Design review of a minibinder against an Enterococcus DUF5085 domain-containing protein

The target was a DUF5085 domain-containing protein from Enterococcus.

Target sequence: MKIEKRPLYMKNLISFTKEIHPSDWEKGLTTLEVLELEDGLYQTGPLFFSIKDVPDNEEKAFTFYMPINWTTEFPPELTTVAFIDELSIDEAVLLRQADNEDNFLSARKLIDKYAEEEQLILDEETFVVCIEAYGEYILDIYVPIKDVI

Starting binder sequence: NLSAEEKEEERIKAASLALFELLIAIAQFAWDEDMPKAEKMEELEEFEEQLEEIEADIETIKDEAARASLMNSLERVKAFAEEQRKAVEASPNN

In silico complex, binder last:
Amino acid sequence: MKIEKRPLYMKNLISFTKEIHPSDWEKGLTTLEVLELEDGLYQTGPLFFSIKDVPDNEEKAFTFYMPINWTTEFPPELTTVAFIDELSIDEAVLLRQADNEDNFLSARKLIDKYAEEEQLILDEETFVVCIEAYGEYILDIYVPIKDVI
Amino acid sequence: NLSAEEKEEERIKAASLALFELLIAIAQFAWDEDMPKAEKMEELEEFEEQLEEIEADIETIKDEAARASLMNSLERVKAFAEEQRKAVEASPNN
């Protein structure tokens, strides 16, 4: 596995947050893909999600994101999803997993070890970009760098 | 006061938003494993009633292209709701 530093930029995102067991991660992607049943709405980039720990809980706070073709403001009464104009992470530690396993939590630990060795302060949030290839997912795990010691 | 054209645009936007909100609700309902089966069946019935109301609203739209687009979306959401009904009916009671 190779670890490197790269930015992550995404635009025009529809998103929702849910506390789930990490093994349920694909259900969040499926939920967003269903939104394409709306005529004229389509995905313009890879699906991705972020993870935050919930203290003393096997479930974690996941936020699922889908880049879409819409750029219009959602009405305020629509509270079940959020629209995000831009997600911009100037520098992150990146690790790629190609075998579509529930490895992104252990990947975070490897990224944490790398950050300790490189004297980096990481954000608490882990981002996982899901690239679909040949019926499987390639997972790019990004953790934002907050500071350098 | 809104013109007839502006009222038509409002109907199109309202139907589109209602259908989108319902689609989100059905997708999130499909994920709720804690809800008892009997309660899930009640929620499905409510979704199906809302789909009928949205269909009636779409039928009032005079713009043929907009009406056809909304009907395509509606039929796909109906099929998704039916998939959820079949999944719930096949699940064990709890």

Nothing here was measured, and every structure and change in binding is a computed prediction.

The first mutant, Q28E+W31K, was predicted to impair binding severely. The binder's W31, on helix 1, had rested against the target's F16, K18, I20, K27, G28 and F64, while its Q28 only grazed F16. Trading that broad ring for a positive charge near two target lysines may have been costly, but the mutant could not be placed reliably and was dropped.

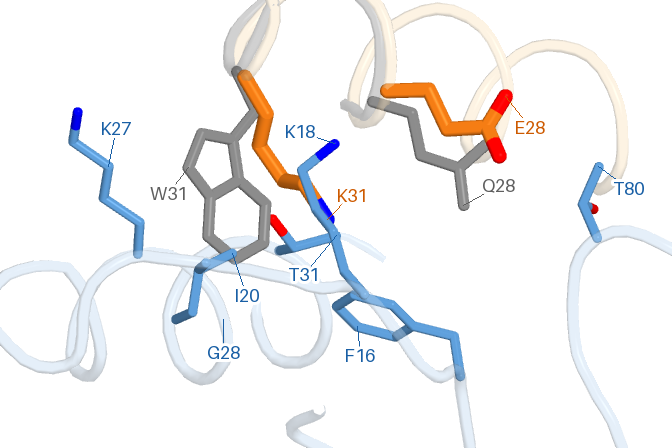
Q28E+W31K overlaid on the earlier pose near target F16, K18 and K27, with old side chains gray, new ones orange and target residues blue. These views use one predicted model apiece and draw its polar contacts as dashes; the description keeps to bonds found in a majority of the models.

With K13R+W31Q+R76K, computed binding also fell far below that of the start. The replacements removed the binder's tryptophan and altered R76, which reached from helix 3 to the target's L37 and D39; binder K13 had made no lasting contact. No dependable binding mode emerged, so the contacts could not single out a cause.

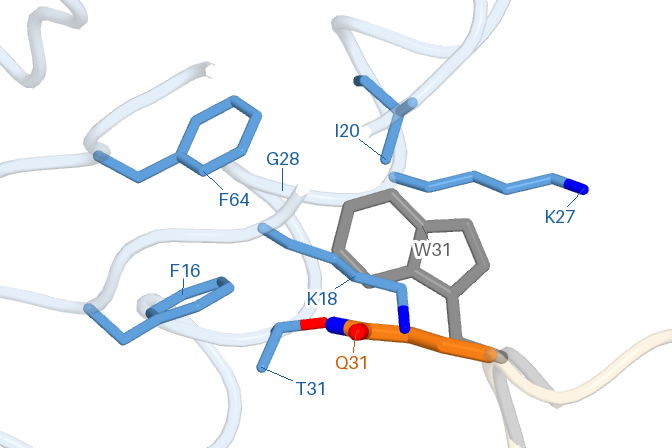
W31Q overlaid on the earlier pose beside target F16, K18, I20 and K27.

K13R+S16T+F20Y greatly improved predicted binding and became the running best. All three replacements lay on helix 1. The binder's R13 formed a salt bridge with target E77, and T16 leaned on target P75 where serine had hydrogen-bonded to E38. Binder Y20 kept the phenylalanine's contact with target F74 but exchanged I14, E38 and L41 for L37, P75 and L78. Together they probably gripped the target's loop from F74 to L78 better.

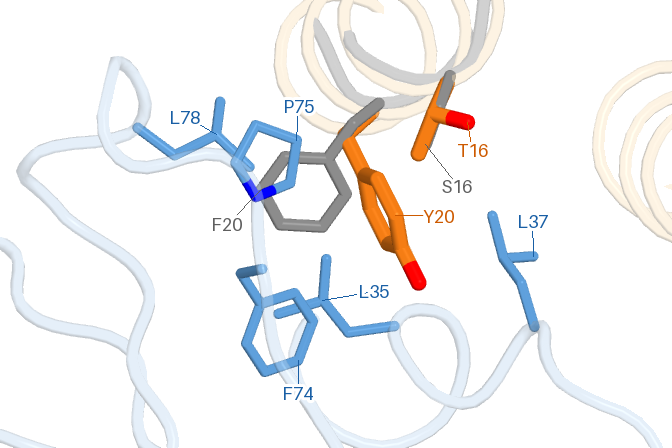
F20Y and S16T near target L37, F74, P75 and L78, with the old binder overlaid on the new pose.

Predicted binding was essentially unchanged by R13K+E33D+R76K, so the running best stayed. The binder's K13 lost the salt bridge to target E77, while its loop residue D33 kept the one to K27. Binder K76 gave up a backbone hydrogen bond to target E36, still held L37 and paired with D39. The losses and the gain may have cancelled.

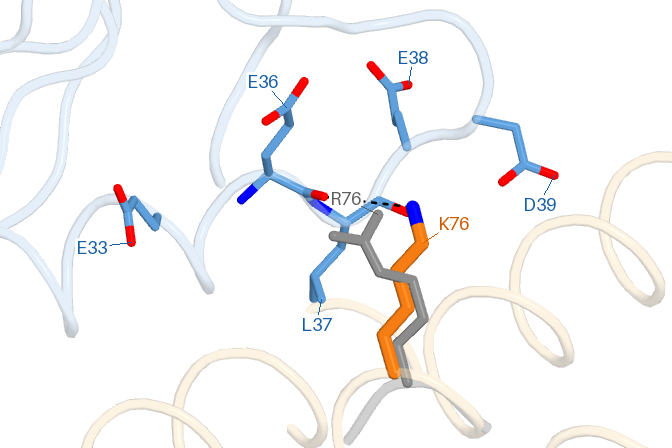
R76K beside target E36, L37, E38 and D39.

Computed binding went down with E21D+I24A+F80L. The binder's E21 and I24 had only brushed the target around L78, while F80 on helix 3 lay against target V34. Neither A24 nor L80 held a contact, and the binder adopted another pose, with D21 pairing with target R6 and R96. The smaller hydrophobic side chains may have anchored the original pose less well.

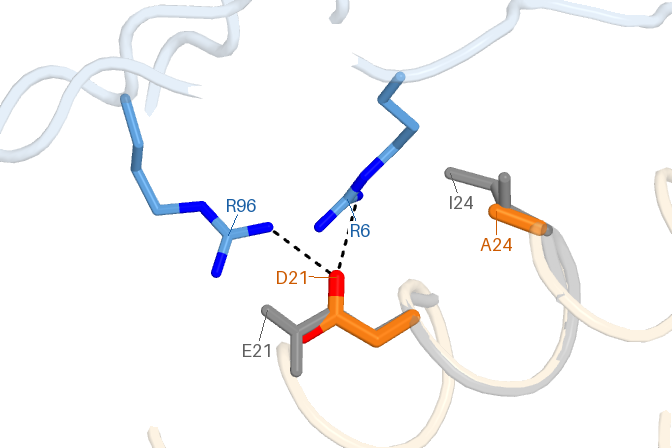
E21D and I24A with target R6 and R96, the old binder overlaid on the new pose.

For Q28E+W31Q+S69K, computed binding went up, and this mutant became the running best. The binder's E28 turned a glancing contact with target K18 into a salt bridge. On helix 3, K69 paired with target E38, where serine had lain idle. Binder Q31 covered less surface than tryptophan but retained a hydrogen bond to target T31 and added one to the backbone of K27, although binder E33 lost its bridge to that lysine. Q28E and W31Q had each appeared in a poor mutant, so their value evidently depended on the surrounding sequence.

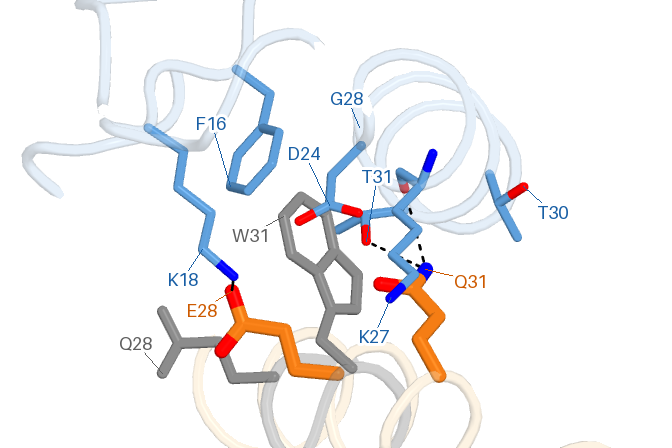
W31Q and Q28E near target K18, K27, T30 and T31.

K69D+R76I was predicted to impair binding and was not kept. The binder's D69 no longer reached target E38. Its I76 still touched target L37 but could supply neither the arginine's backbone hydrogen bonds nor its salt bridge to D39, and binder N72 also let go of D39. This acidic loop seemed to favor positive partners on helix 3.

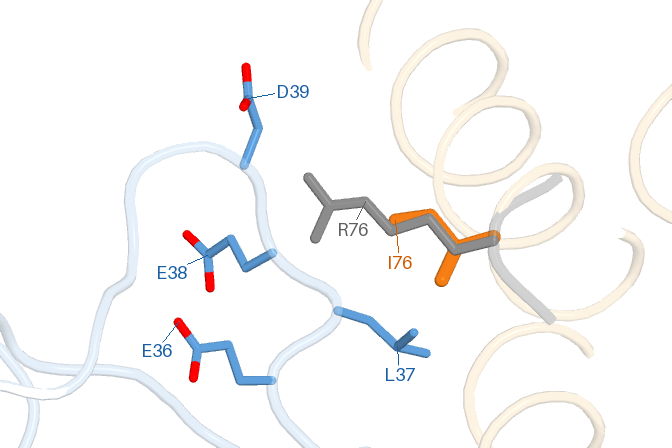
R76I next to target E36, L37, E38 and D39.

Predicted binding was sharply reduced in L17I+I24L+A27W. The binder's I17 lost target L78, while L24 touched L35 as isoleucine had. Binder A27 had met only target T31; tryptophan spread onto K27 and V34 and hydrogen-bonded to T30. However, the nearby binder Q31 lost its hydrogen bonds, suggesting that the large ring crowded the target's helix.

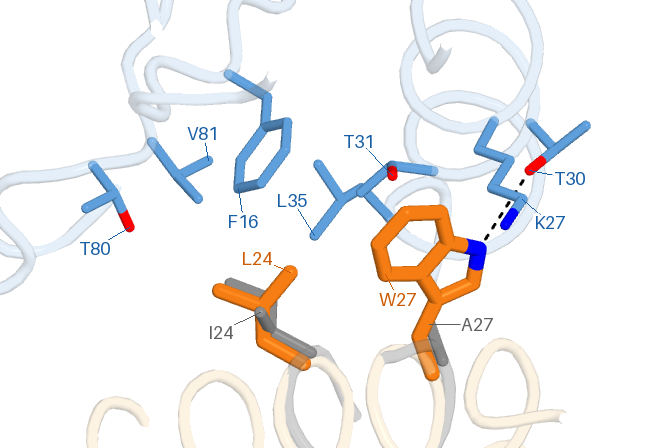
I24L and A27W near target K27, T30, T31 and L35.

The mutant L17A+R76K improved predicted binding and took over as the running best. The binder's A17 gave up target P75 but kept E77 and L78, while binder R13, E21 and I24 settled against target E77, L78 and T31, respectively. Binder K76 preserved the arginine's hold on target L37 and D39, though not on E36. Alanine may have let helix 1 sit closer, but neither replacement was tested alone.

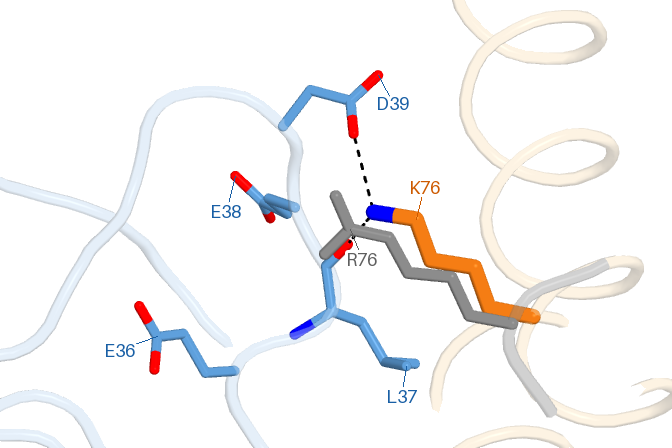
R76K alongside target E36, L37, E38 and D39.

Q31W+K69S+K76R, which restored three starting residues, lowered computed binding. The binder's W31 reached target I20 and still hydrogen-bonded to T31, and its R76 made the same contacts as lysine. The clearest loss was at binder position 69, where serine could not replace the salt bridge to target E38, which may explain part of the decline.

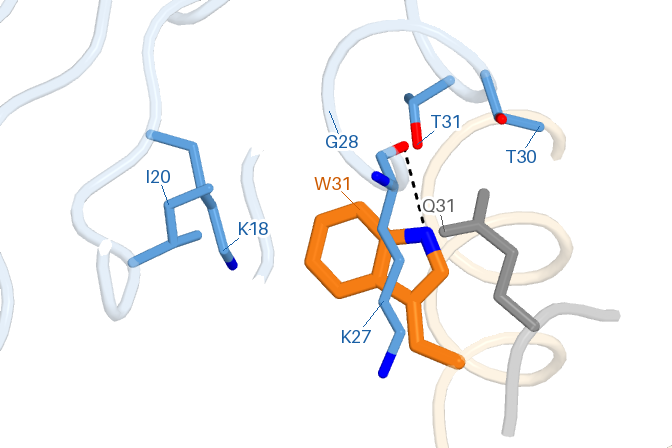
Q31W beside target I20, K27, T30 and T31.

With T16I+Y20L+Q31K, predicted binding dropped steeply. In the running best, binder T16 had touched target P75, Y20 had nestled among L35, L37, F74 and L78, and Q31 had hydrogen-bonded to T31. The mutant had no trustworthy pose to examine. Losing the aromatic ring and placing a lysine beside target K27 were both plausible causes.

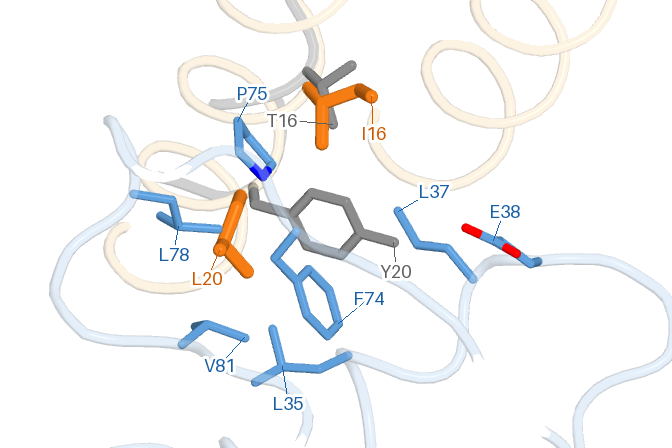
Y20L and T16I overlaid on the earlier pose near target L35, L37, F74, P75 and L78.

Y20L+L23M+S73R was also predicted to impair binding greatly. The binder's L20 kept target F74 and L78 but lost L35 and L37. Its M23 only skimmed target V34 and E36, where leucine had pressed against V34, L35 and L37. Binder R73, previously a serine grazing target L37, gained a salt bridge to E38, but binder K76 slipped off L37. The new charge pair apparently could not make up for a loosened hydrophobic center.

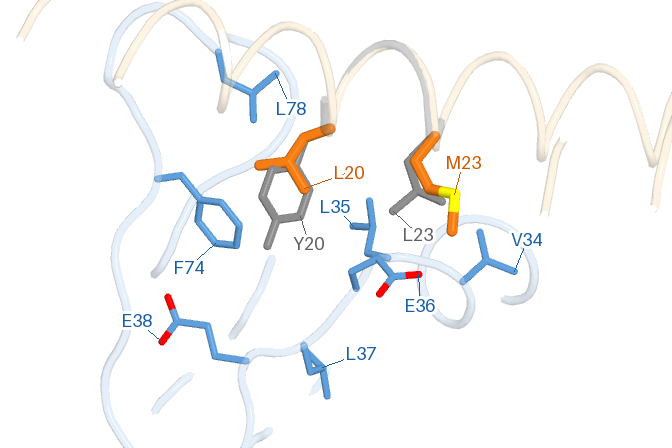
Y20L and L23M among target V34, L35, L37, F74 and L78.

Computed binding went far down with E21D+I24N+K76R. The binder's E21 had rested on target L78, and I24 on F16, T31 and L35. No convincing complex was obtained. Since arginine had been tolerated at binder position 76, suspicion fell on the shortened acid and especially on polar asparagine facing a largely hydrophobic patch.

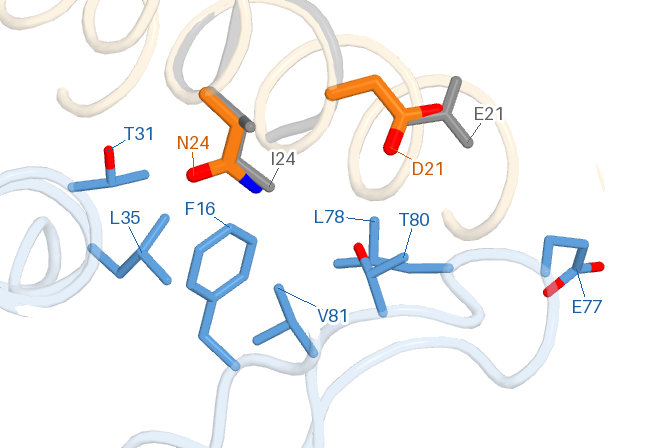
I24N and E21D overlaid on the earlier pose near target F16, T31, L35 and L78.

T16S+A17L+Q31W caused a large reduction in predicted binding. The binder's S16 scarcely reached target P75, although L17 regained that proline and W31 spread over target K18, I20 and G28. Meanwhile binder R13 lost its packing against target P75 and E77, and E21 left L78. The bulkier residues may have shifted helix 1, though the contacts did not fully explain the size of the drop.

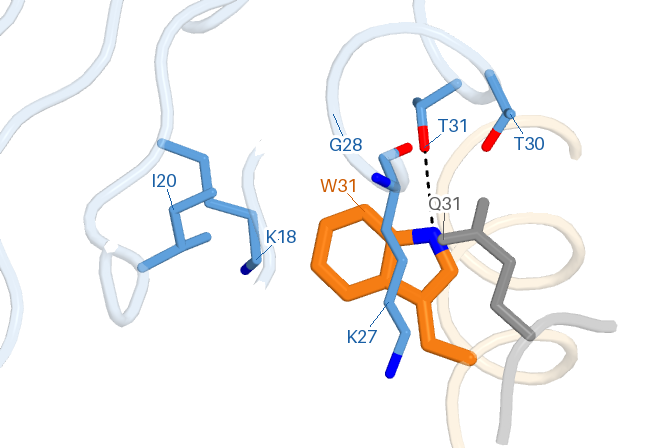
Q31W near target K18, I20, K27, G28 and T31.

Predicted binding was much reduced by Y20K+N72Q+F80A. The binder's K20 touched target F74 and L78 but, like leucine, missed L35 and L37. Binder Q72 lost the asparagine's hydrogen bond to target D39, and A80 fell short of V34. Binder K76 also lost its salt bridge to D39, so hydrophobic and polar contacts probably weakened together.

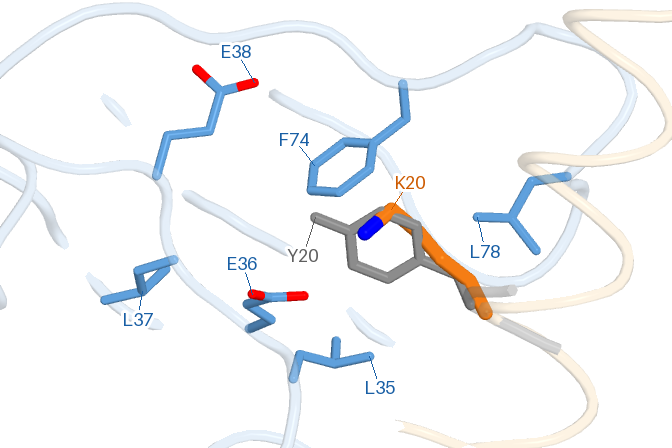
Y20K among target L35, L37, F74 and L78.

The best design overall was the one reached with L17A+R76K, which carried K13R+S16T+L17A+F20Y+Q28E+W31Q+S69K+R76K relative to the start. Its modelled interface was confident and its predicted binding far better.

Final binder sequence: NLSAEEKEEERIRAATAALYELLIAIAEFAQDEDMPKAEKMEELEEFEEQLEEIEADIETIKDEAARAKLMNSLEKVKAFAEEQRKAVEASPNN

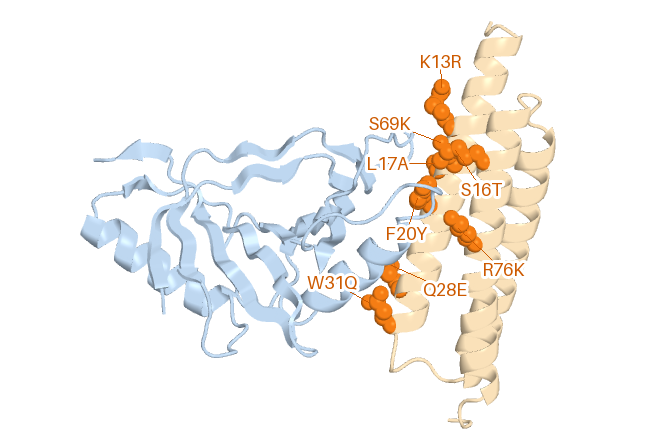
The whole final complex, with the target pale blue, the binder pale orange and side chains that differ from the start as orange spheres.

The predictions favored a hydrophobic center on helix 1: tyrosine at binder position 20 spanning target L35, L37, F74 and L78, with binder L23 and I24 beside it and F80 from helix 3 covering target V34. Small residues suited binder positions 17 and 27, with T16 against target P75. Around this center, they favored complementary charges: binder R13 for target E77, E28 for K18, K69 for E38, and lysine or arginine at 76 for D39 and the backbone of L37. Binder N72 and Q31 supplied hydrogen bonds to target D39 and T31.

Predicted binding suffered in mutants with a nonaromatic residue at binder position 20, smaller or polar residues at 24, smaller ones at 80, aspartate at 21, tryptophan at 27, lysine at 31, or helix 3 stripped of its positive charges at 69 and 76. Because every mutant combined replacements, these preferences were inferred from groups of changes and are best carried forward together.